# Side-chain edits at the interface of a nanobody and a carrier domain-containing protein

The target was a carrier domain-containing protein from Actinomycetes.

Target sequence: MPDTEFTIKTVLATVLGSGITPEQIRSDADLVEEYGLDSLQTISFLLGIEDAFDLELDYETLELDHLRSVNQFTAYITSINAYAAG

Starting nanobody, numbered sequentially along the chain: EVQLVESGGGLVQPGGSLTLSCAASGFTYGPIAMAWYRQAPGKKRELVAGITIGFRTRYADSVKGRFTISRDNAKNSVYLQMNSLRAEDTAVYYCAAASVYGSSGVFYVYWGQGTLVTVSS

Modelled complex:
Amino acid sequence: MPDTEFTIKTVLATVLGSGITPEQIRSDADLVEEYGLDSLQTISFLLGIEDAFDLELDYETLELDHLRSVNQFTAYITSINAYAAG
Amino acid sequence: EVQLVESGGGLVQPGGSLTLSCAASGFTYGPIAMAWYRQAPGKKRELVAGITIGFRTRYADSVKGRFTISRDNAKNSVYLQMNSLRAEDTAVYYCAAASVYGSSGVFYVYWGQGTLVTVSS
Repeated sequence: MPDTEFTIKTVLATVLGSGITPEQIRSDADLVEEYGLDSLQTISFLLGIEDAFDLELDYETLELDHLRSVNQFTAYITSINAYAAG
Repeated sequence: EVQLVESGGGLVQPGGSLTLSCAASGFTYGPIAMAWYRQAPGKKRELVAGITIGFRTRYADSVKGRFTISRDNAKNSVYLQMNSLRAEDTAVYYCAAASVYGSSGVFYVYWGQGTLVTVSS
């Protein structure tokens, strides 16, 4: 079961709405340009990620580049999950 | 030293009204977005309403037509007018603000301490 990337896409699809499914989200697409992710949706997305992974994000280290695509965000989440494994 | 100070919570009867306020301070530039979230016991924190620096708004379906969000960019304050309150609106309401700063473009979300709204007879 693909857990990290698929979970991220699931949270993102919920936030984007409009009936988009996780499978329809391209991992390399620019989330702002392709899906219109705005600042309010970003807040909801990050909250949903914390809920889905049962973690607390360090917003001081979260950069805009981490939010450009699912690929980049998956890499970010994987790096902090590996450190905080438990 | 960013601070979000919420006020206006309290006990109200079903059908009543409350206005929540959140004053943001310590931002070099005004927050690009401000929002109200709420958390009821045993539930996840959920978006109630949000407003961007350009005044674009979003509302949870459960509050549309009853709640109105507004902001005063000069004061960096956001307001939630809550009308026709119901028991299911009982929750701690949190103010959130988003900002981008630094040369690398750090996206940061700030949260207030929460204000309790209880809707009960």

All structures and changes in binding described here were computed, and none was measured.

## CDR2 and CDR3 beside the target's acidic loops

The first mutant, T52M, replaced a CDR2 threonine that rested against target L40. Predicted affinity was much lower than for the starting design. The nanobody could not be placed reliably on the target, so the new contacts were unknown, but methionine may have been too long for this site.

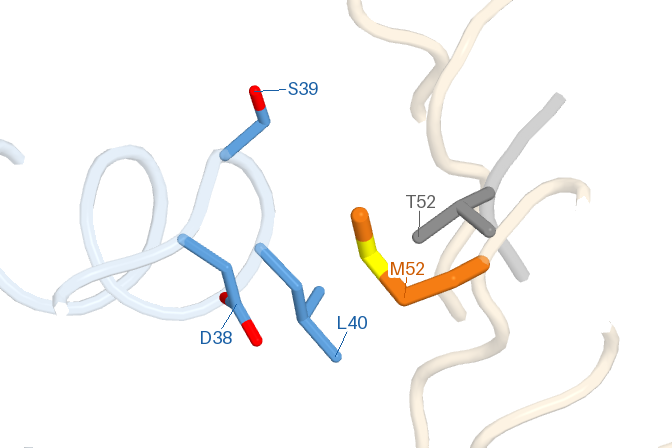
T52M near target D38, S39 and L40, with the old side chain in gray, the new one in orange and target residues in blue. Dashes in these pictures mark polar contacts in a single prediction; the text follows the consensus of the predictions, so the two can differ.

Y108D removed a CDR3 ring that lay against target Y59 and E60. This edit was predicted to weaken binding greatly. No dependable model of the complex emerged, although repulsion between the new carboxylate and target E60 was a plausible cause.

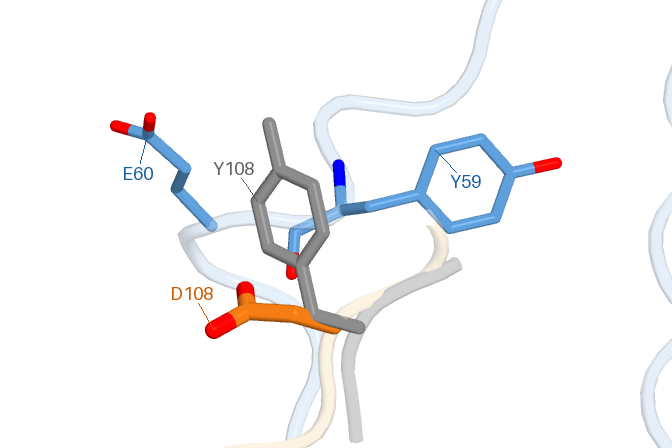
Y108D beside target Y59 and E60.

R58E reversed the charge of a CDR2 arginine that formed a salt bridge with target D38 and touched target L40 and Q41. Predicted binding was essentially unchanged, and the starting design was retained. The glutamate only grazed target L40, and binder V106 loosened its contact with target E60. The salt bridge thus appeared dispensable in this background.

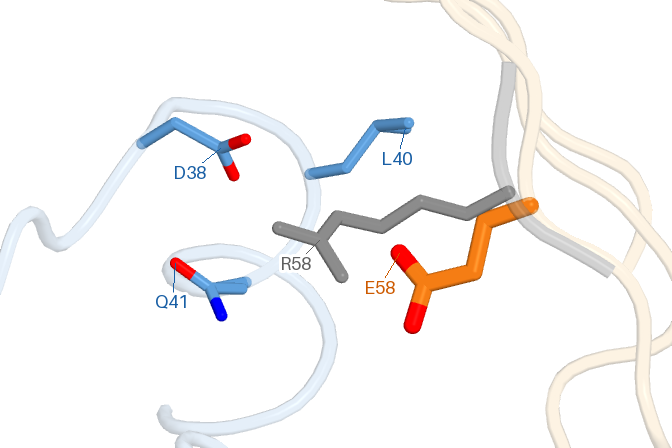
R58E with target D38, L40 and Q41.

I32L/V106I altered a CDR1 contact with target S39 and a CDR3 contact with target E60. The mutant was predicted to bind worse. Its placement was uncertain, and neither of these conservative edits could be singled out as the cause.

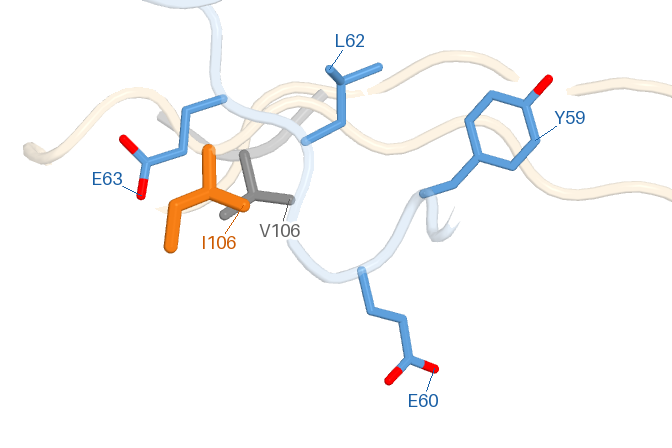
V106I beside target Y59, E60, L62 and E63.

R56I replaced a CDR2 arginine that made only marginal contact with target D38 and L40. The predicted effect was positive, and this mutant became the best design so far. The isoleucine merely brushed target L40, so direct contacts did not explain the gain.

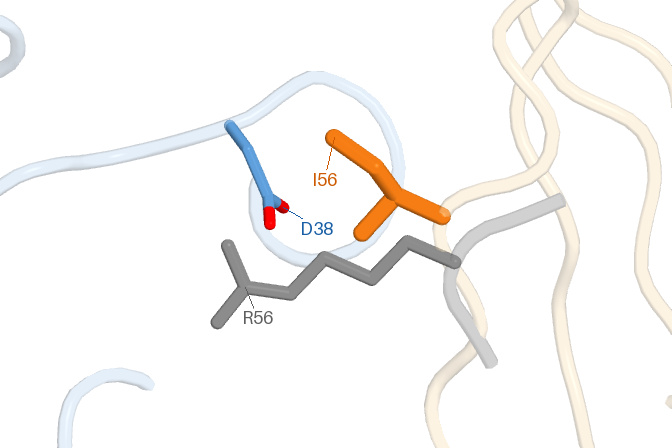
R56I near target D38.

## CDR3 around target L64, and the flanking contacts

With R56I carried forward, V100F enlarged a CDR3 side chain that sat against target L64. Predicted affinity was lower. The phenylalanine still reached target L64, but binder F107 no longer did, which suggested that the two rings competed for the same leucine.

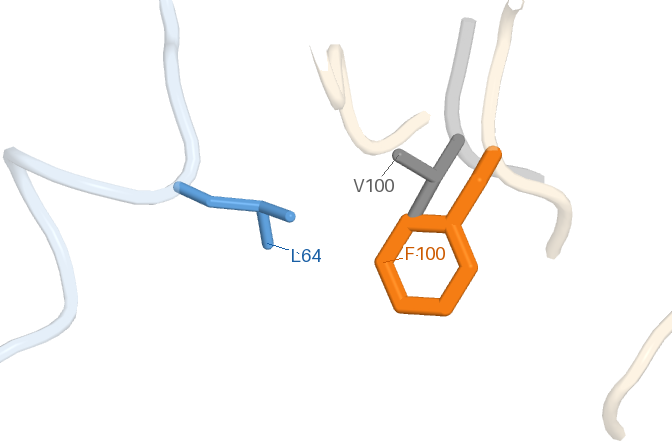
V100F next to target L64.

I32N/Y108E placed an amide where isoleucine had met target S39, and an acid where tyrosine had met target Y59 and E60. The pair was expected to hurt binding. No reliable structure was obtained, but the result agreed with Y108D in suggesting that negative charge was poorly suited to the neighbourhood of target E60. I32N may also have contributed.

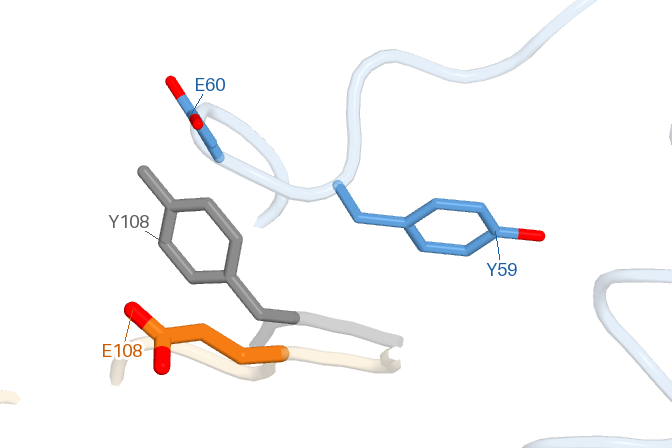
Y108E beside target Y59 and E60.

F107L shrank the CDR3 residue whose ring nestled among target T42, L46, L64 and L67, and whose backbone was hydrogen-bonded to that of target L62. The predicted effect was negative. The backbone bond survived and binder A33 gained contact with target S39, but the leucine side chain retained only target L64. It probably filled this largely hydrophobic pocket less completely than the ring had.

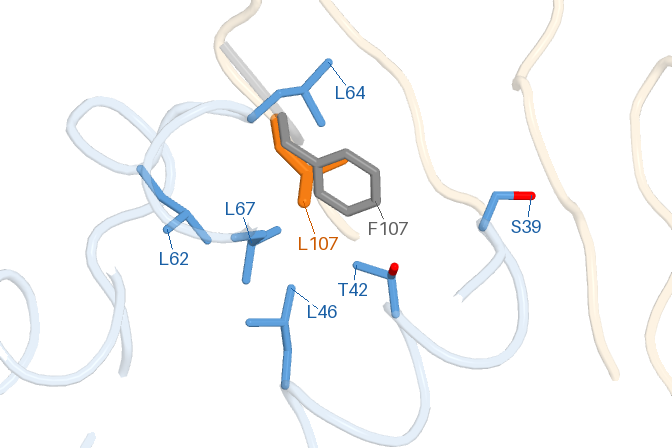
F107L among target S39, T42, L46, L62, L64 and L67.

R58E/S99G combined reversal of the charge paired with target D38 and removal of a CDR3 side chain that had no steady target contact. This mutant was predicted to bind much worse, and its bound arrangement was unresolved. Glycine may have made CDR3 too flexible. Alternatively, binder R58 may have mattered more once the nearby R56 was gone.

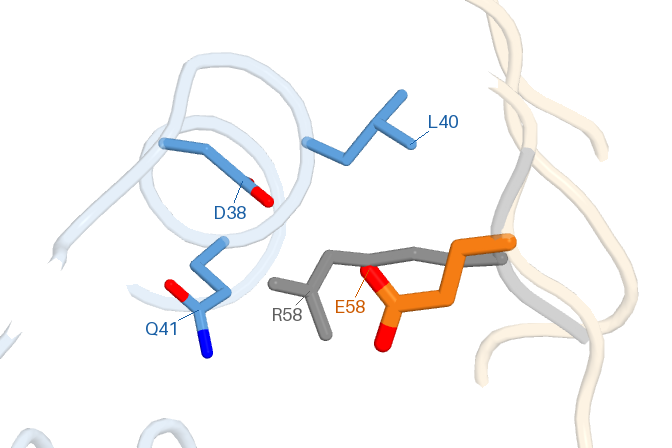
The R58E edit of R58E/S99G, with target D38, L40 and Q41.

R58E/V106T paired the same reversal with a polar replacement for a valine that skirted target Y59, E60, L62 and E63. Predicted affinity was again much lower, with no trustworthy structure. A second loss with a different partner edit supported the idea that an acid near target D38 was costly after R56I, though the effect of V106T was not isolated.

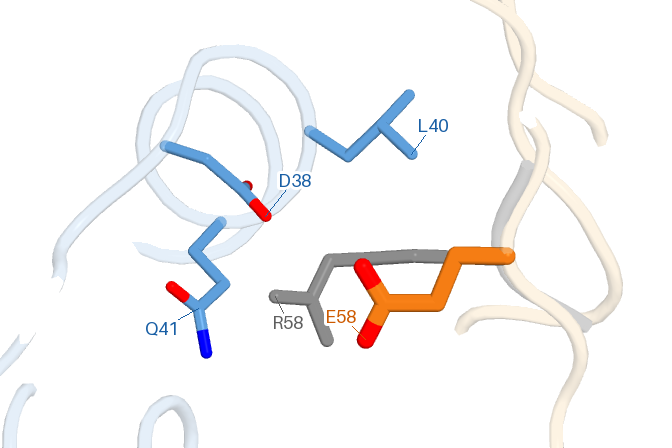
The R58E edit of R58E/V106T, with target D38, L40 and Q41.

S99R/V106R introduced two arginines into CDR3, replacing the serine that lacked a steady partner and the valine at the edge of the target's Y59 to E63 loop. The pair was predicted to strengthen binding and joined R56I in the best design so far. Binder R99 still had no steady contact, and R106 only skimmed target E60, L62 and E63. Longer-range attraction to the acidic target could have explained the gain, but neither edit could be credited alone.

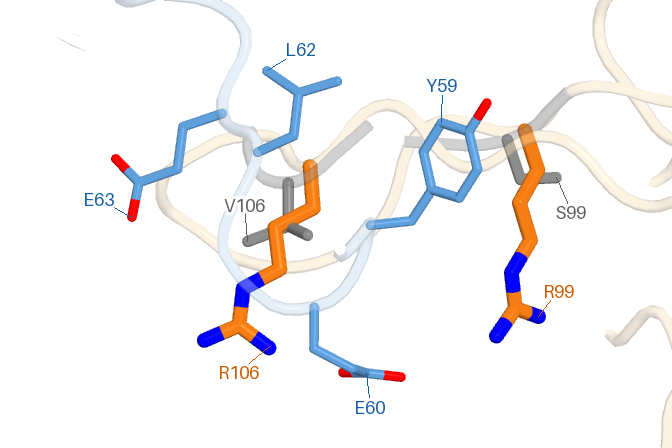
V106R and S99R with target Y59, E60, L62 and E63.

## The surface facing target S39 and L40, and the CDR3 rim

A33S/V100F added a hydroxyl to a CDR1 alanine that touched target L40, and enlarged the valine against target L64. The predicted effect was strongly negative. The serine kept the alanine's contact and formed a hydrogen bond with target S39, while the phenylalanine touched target S39 and L64. However, binder I32 lost target S39, and binder F107 lost its side-chain contact with target L64, as with V100F alone. The new contacts apparently displaced more useful ones.

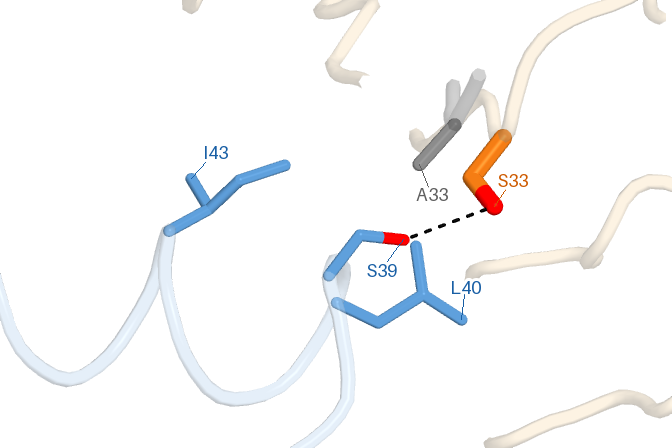
A33S near target S39, L40 and I43.

A35M/I51R lengthened a CDR1 residue and a CDR2 residue, each in faint contact with target L40. It was expected to hurt binding severely. The complex could not be modelled with confidence. Either larger side chain might have crowded the interface or disturbed the nanobody's own packing.

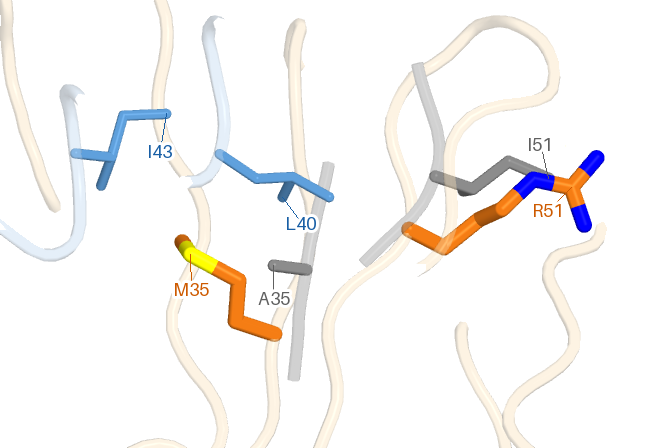
A35M and I51R near target L40 and I43.

T52D/Y108S changed the threonine against target L40 and the tyrosine against target Y59 and E60. Predicted affinity was higher, and both edits entered the best design so far. The aspartate only brushed target L40, and the serine kept target Y59. Elsewhere, binder A33 gained contact with target S39, binder S104 formed a hydrogen bond with target E63, and binder R106 settled against target E60.

A small neutral residue at binder position 108 may have let CDR3 fit the acidic loop more closely, although the two edits were not separated. The result also suggested that the earlier loss with Y108D owed more to the added charge than to the missing ring.

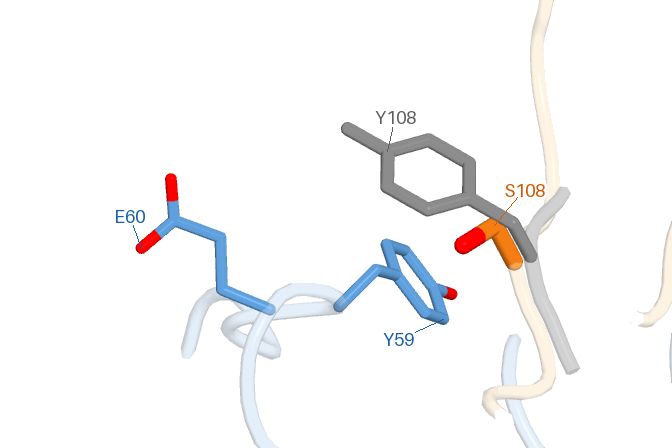
Y108S beside target Y59 and E60.

In this new background, R58E/V100F altered both the salt-bridge partner of target D38 and the valine touching target L64. The mutant was predicted to bind far worse. It yielded no reliable contacts, but the crowding inferred earlier for V100F may have been compounded by the charge reversal.

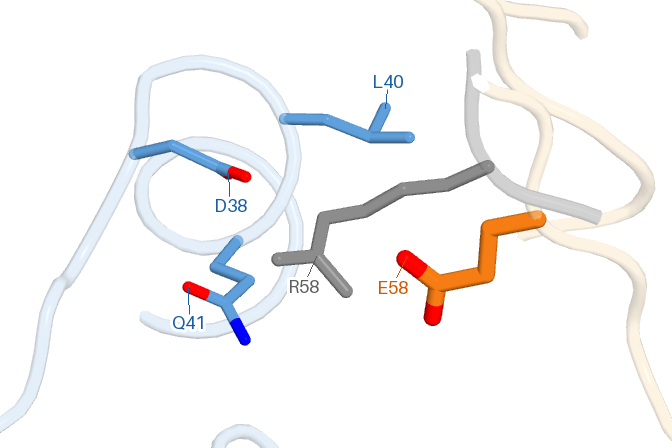
The R58E edit of R58E/V100F, with target D38, L40 and Q41.

A35D/G50D put aspartates in place of two very small residues that lay just within reach of target L40. Predicted affinity was far lower, and the binding geometry was uncertain. Burying carboxylates beside a leucine would probably have been costly, because they would give up water without gaining a polar partner.

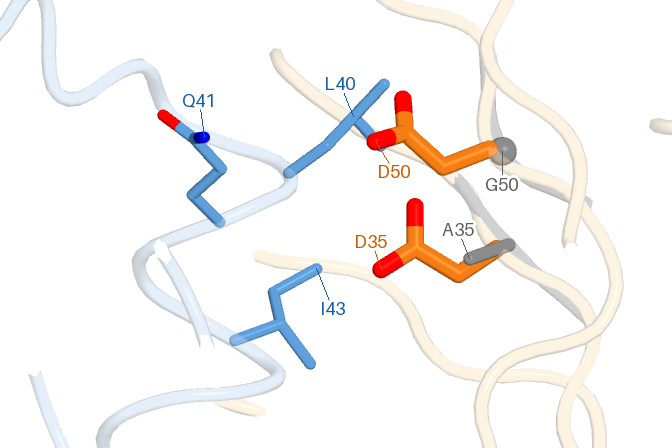
A35D and G50D laid onto the earlier design's pose, with target L40, Q41 and I43.

## Polar contacts and their neighbours in CDR3 and CDR2

R106N/F107W replaced the arginine that lay against target E60 and hydrogen-bonded to its backbone, along with the phenylalanine among target T42, L46, L64 and L67. The pair was predicted to weaken binding. The asparagine bonded to the backbones of target E60 and L62, and the tryptophan kept the old ring's contacts while adding target S39 and I43. Binder S104, however, lost its bond to target E63. Loss of the positive charge, or a shift of CDR3 around the larger ring, may have outweighed the added contacts.

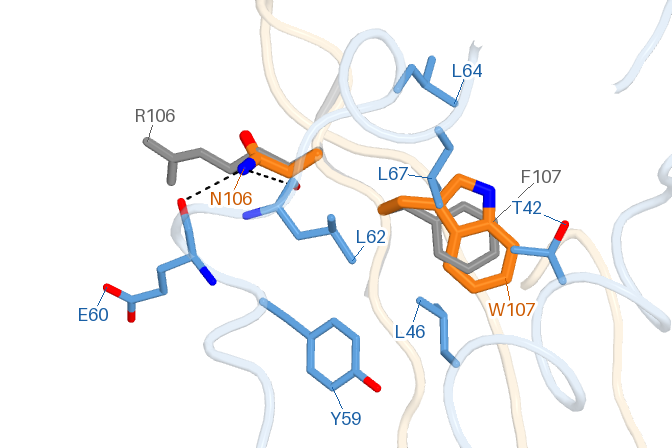
F107W and R106N with target T42, L46, Y59, E60, L62, L64 and L67.

R58K/V100P exchanged the arginine bridged to target D38 for lysine, and the valine against target L64 for proline. The predicted effect was large and negative. The lysine made no salt bridge and only grazed target Q41, the proline had no steady contact, and the bond between binder S104 and target E63 disappeared. Positive charge alone seemed insufficient to reproduce the arginine's contacts, and proline may have distorted CDR3.

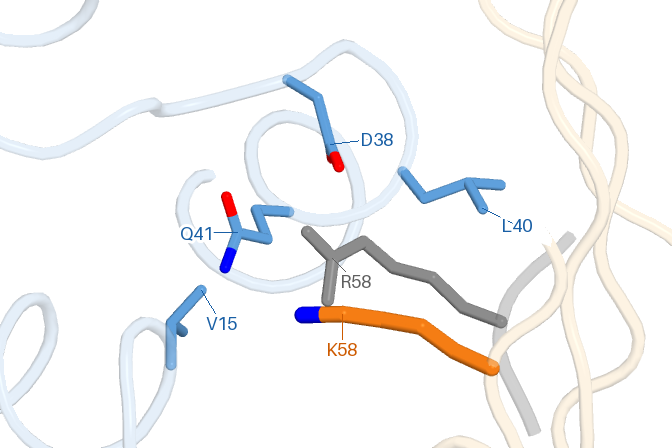
R58K with target V15, D38, L40 and Q41.

G50Y/S104D added a ring at the glycine bordering target L40 and made an acid of the serine hydrogen-bonded to target E63. This combination was expected to hurt binding greatly. No dependable structure was available, but both a clash near target L40 and repulsion from target E63 were plausible.

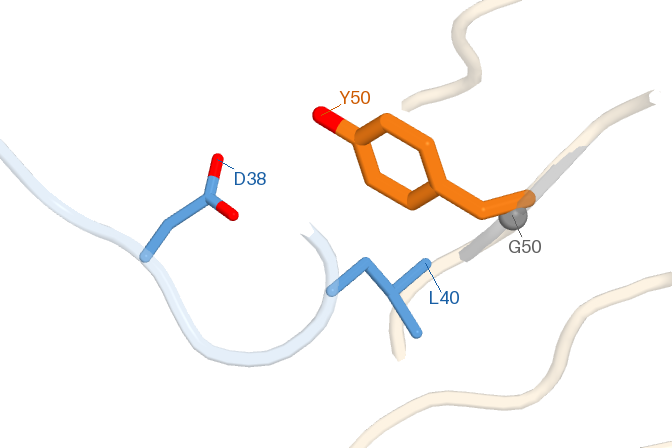
G50Y near target D38 and L40.

## The interface as a whole

The best design overall carried T52D/R56I/S99R/V106R/Y108S. It was predicted to bind much better than the starting nanobody, and its interface was modelled with moderate confidence.

Final sequence: EVQLVESGGGLVQPGGSLTLSCAASGFTYGPIAMAWYRQAPGKKRELVAGIDIGFITRYADSVKGRFTISRDNAKNSVYLQMNSLRAEDTAVYYCAAARVYGSSGRFSVYWGQGTLVTVSS

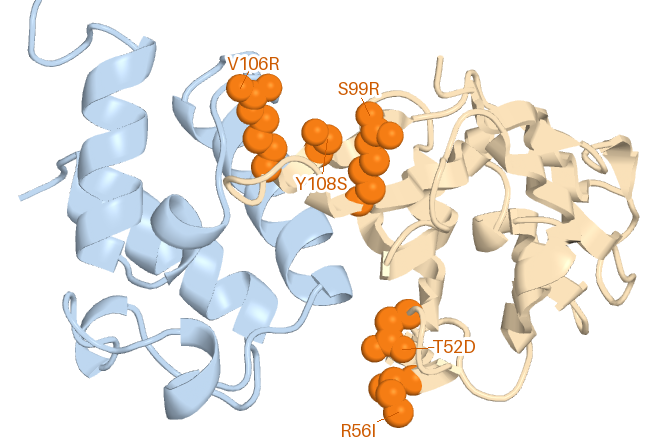
The final complex, with the target in pale blue, the binder in pale orange and side chains that differ from the start as orange spheres.

The predictions favored a binder that covered the target's hydrophobic helical surface with closely fitting side chains. Phenylalanine was preferred at binder position 107, in the pocket formed by target T42, L46, L64 and L67, with a compact valine at position 100 beside it. Binder I32 met target S39, and A33 met target S39 and L40. Binder Y37, R45, A98, V109 and W111 covered target I43 and L47, while the backbones of binder G105 and F107 bonded to target L64 and L62. Alternatives to G105 and to the residues covering target I43 and L47 were not tested.

Around this core, the predictions favored positive or small neutral residues facing the target's acidic loops. These were arginine at binder position 58 for target D38, serine at 104 for target E63, and arginine at 106 with serine at 108 beside target E60 and Y59. The last two arrived together with binder R99 and D52, respectively, so their separate contributions remained unknown. Isoleucine at binder position 56 was expected to help, for no evident structural reason.

The predictions disfavored an acid at binder position 108, a ring at 100 and the smaller leucine at 107. On the weaker evidence of paired edits, they also disfavored an acid at 104, an acid at 58 once R56 had been replaced, and bulky or charged residues at 35 and 50 near target L40. Added contacts brought no predicted benefit in the mutants where they came at the expense of those made by binder F107 or S104.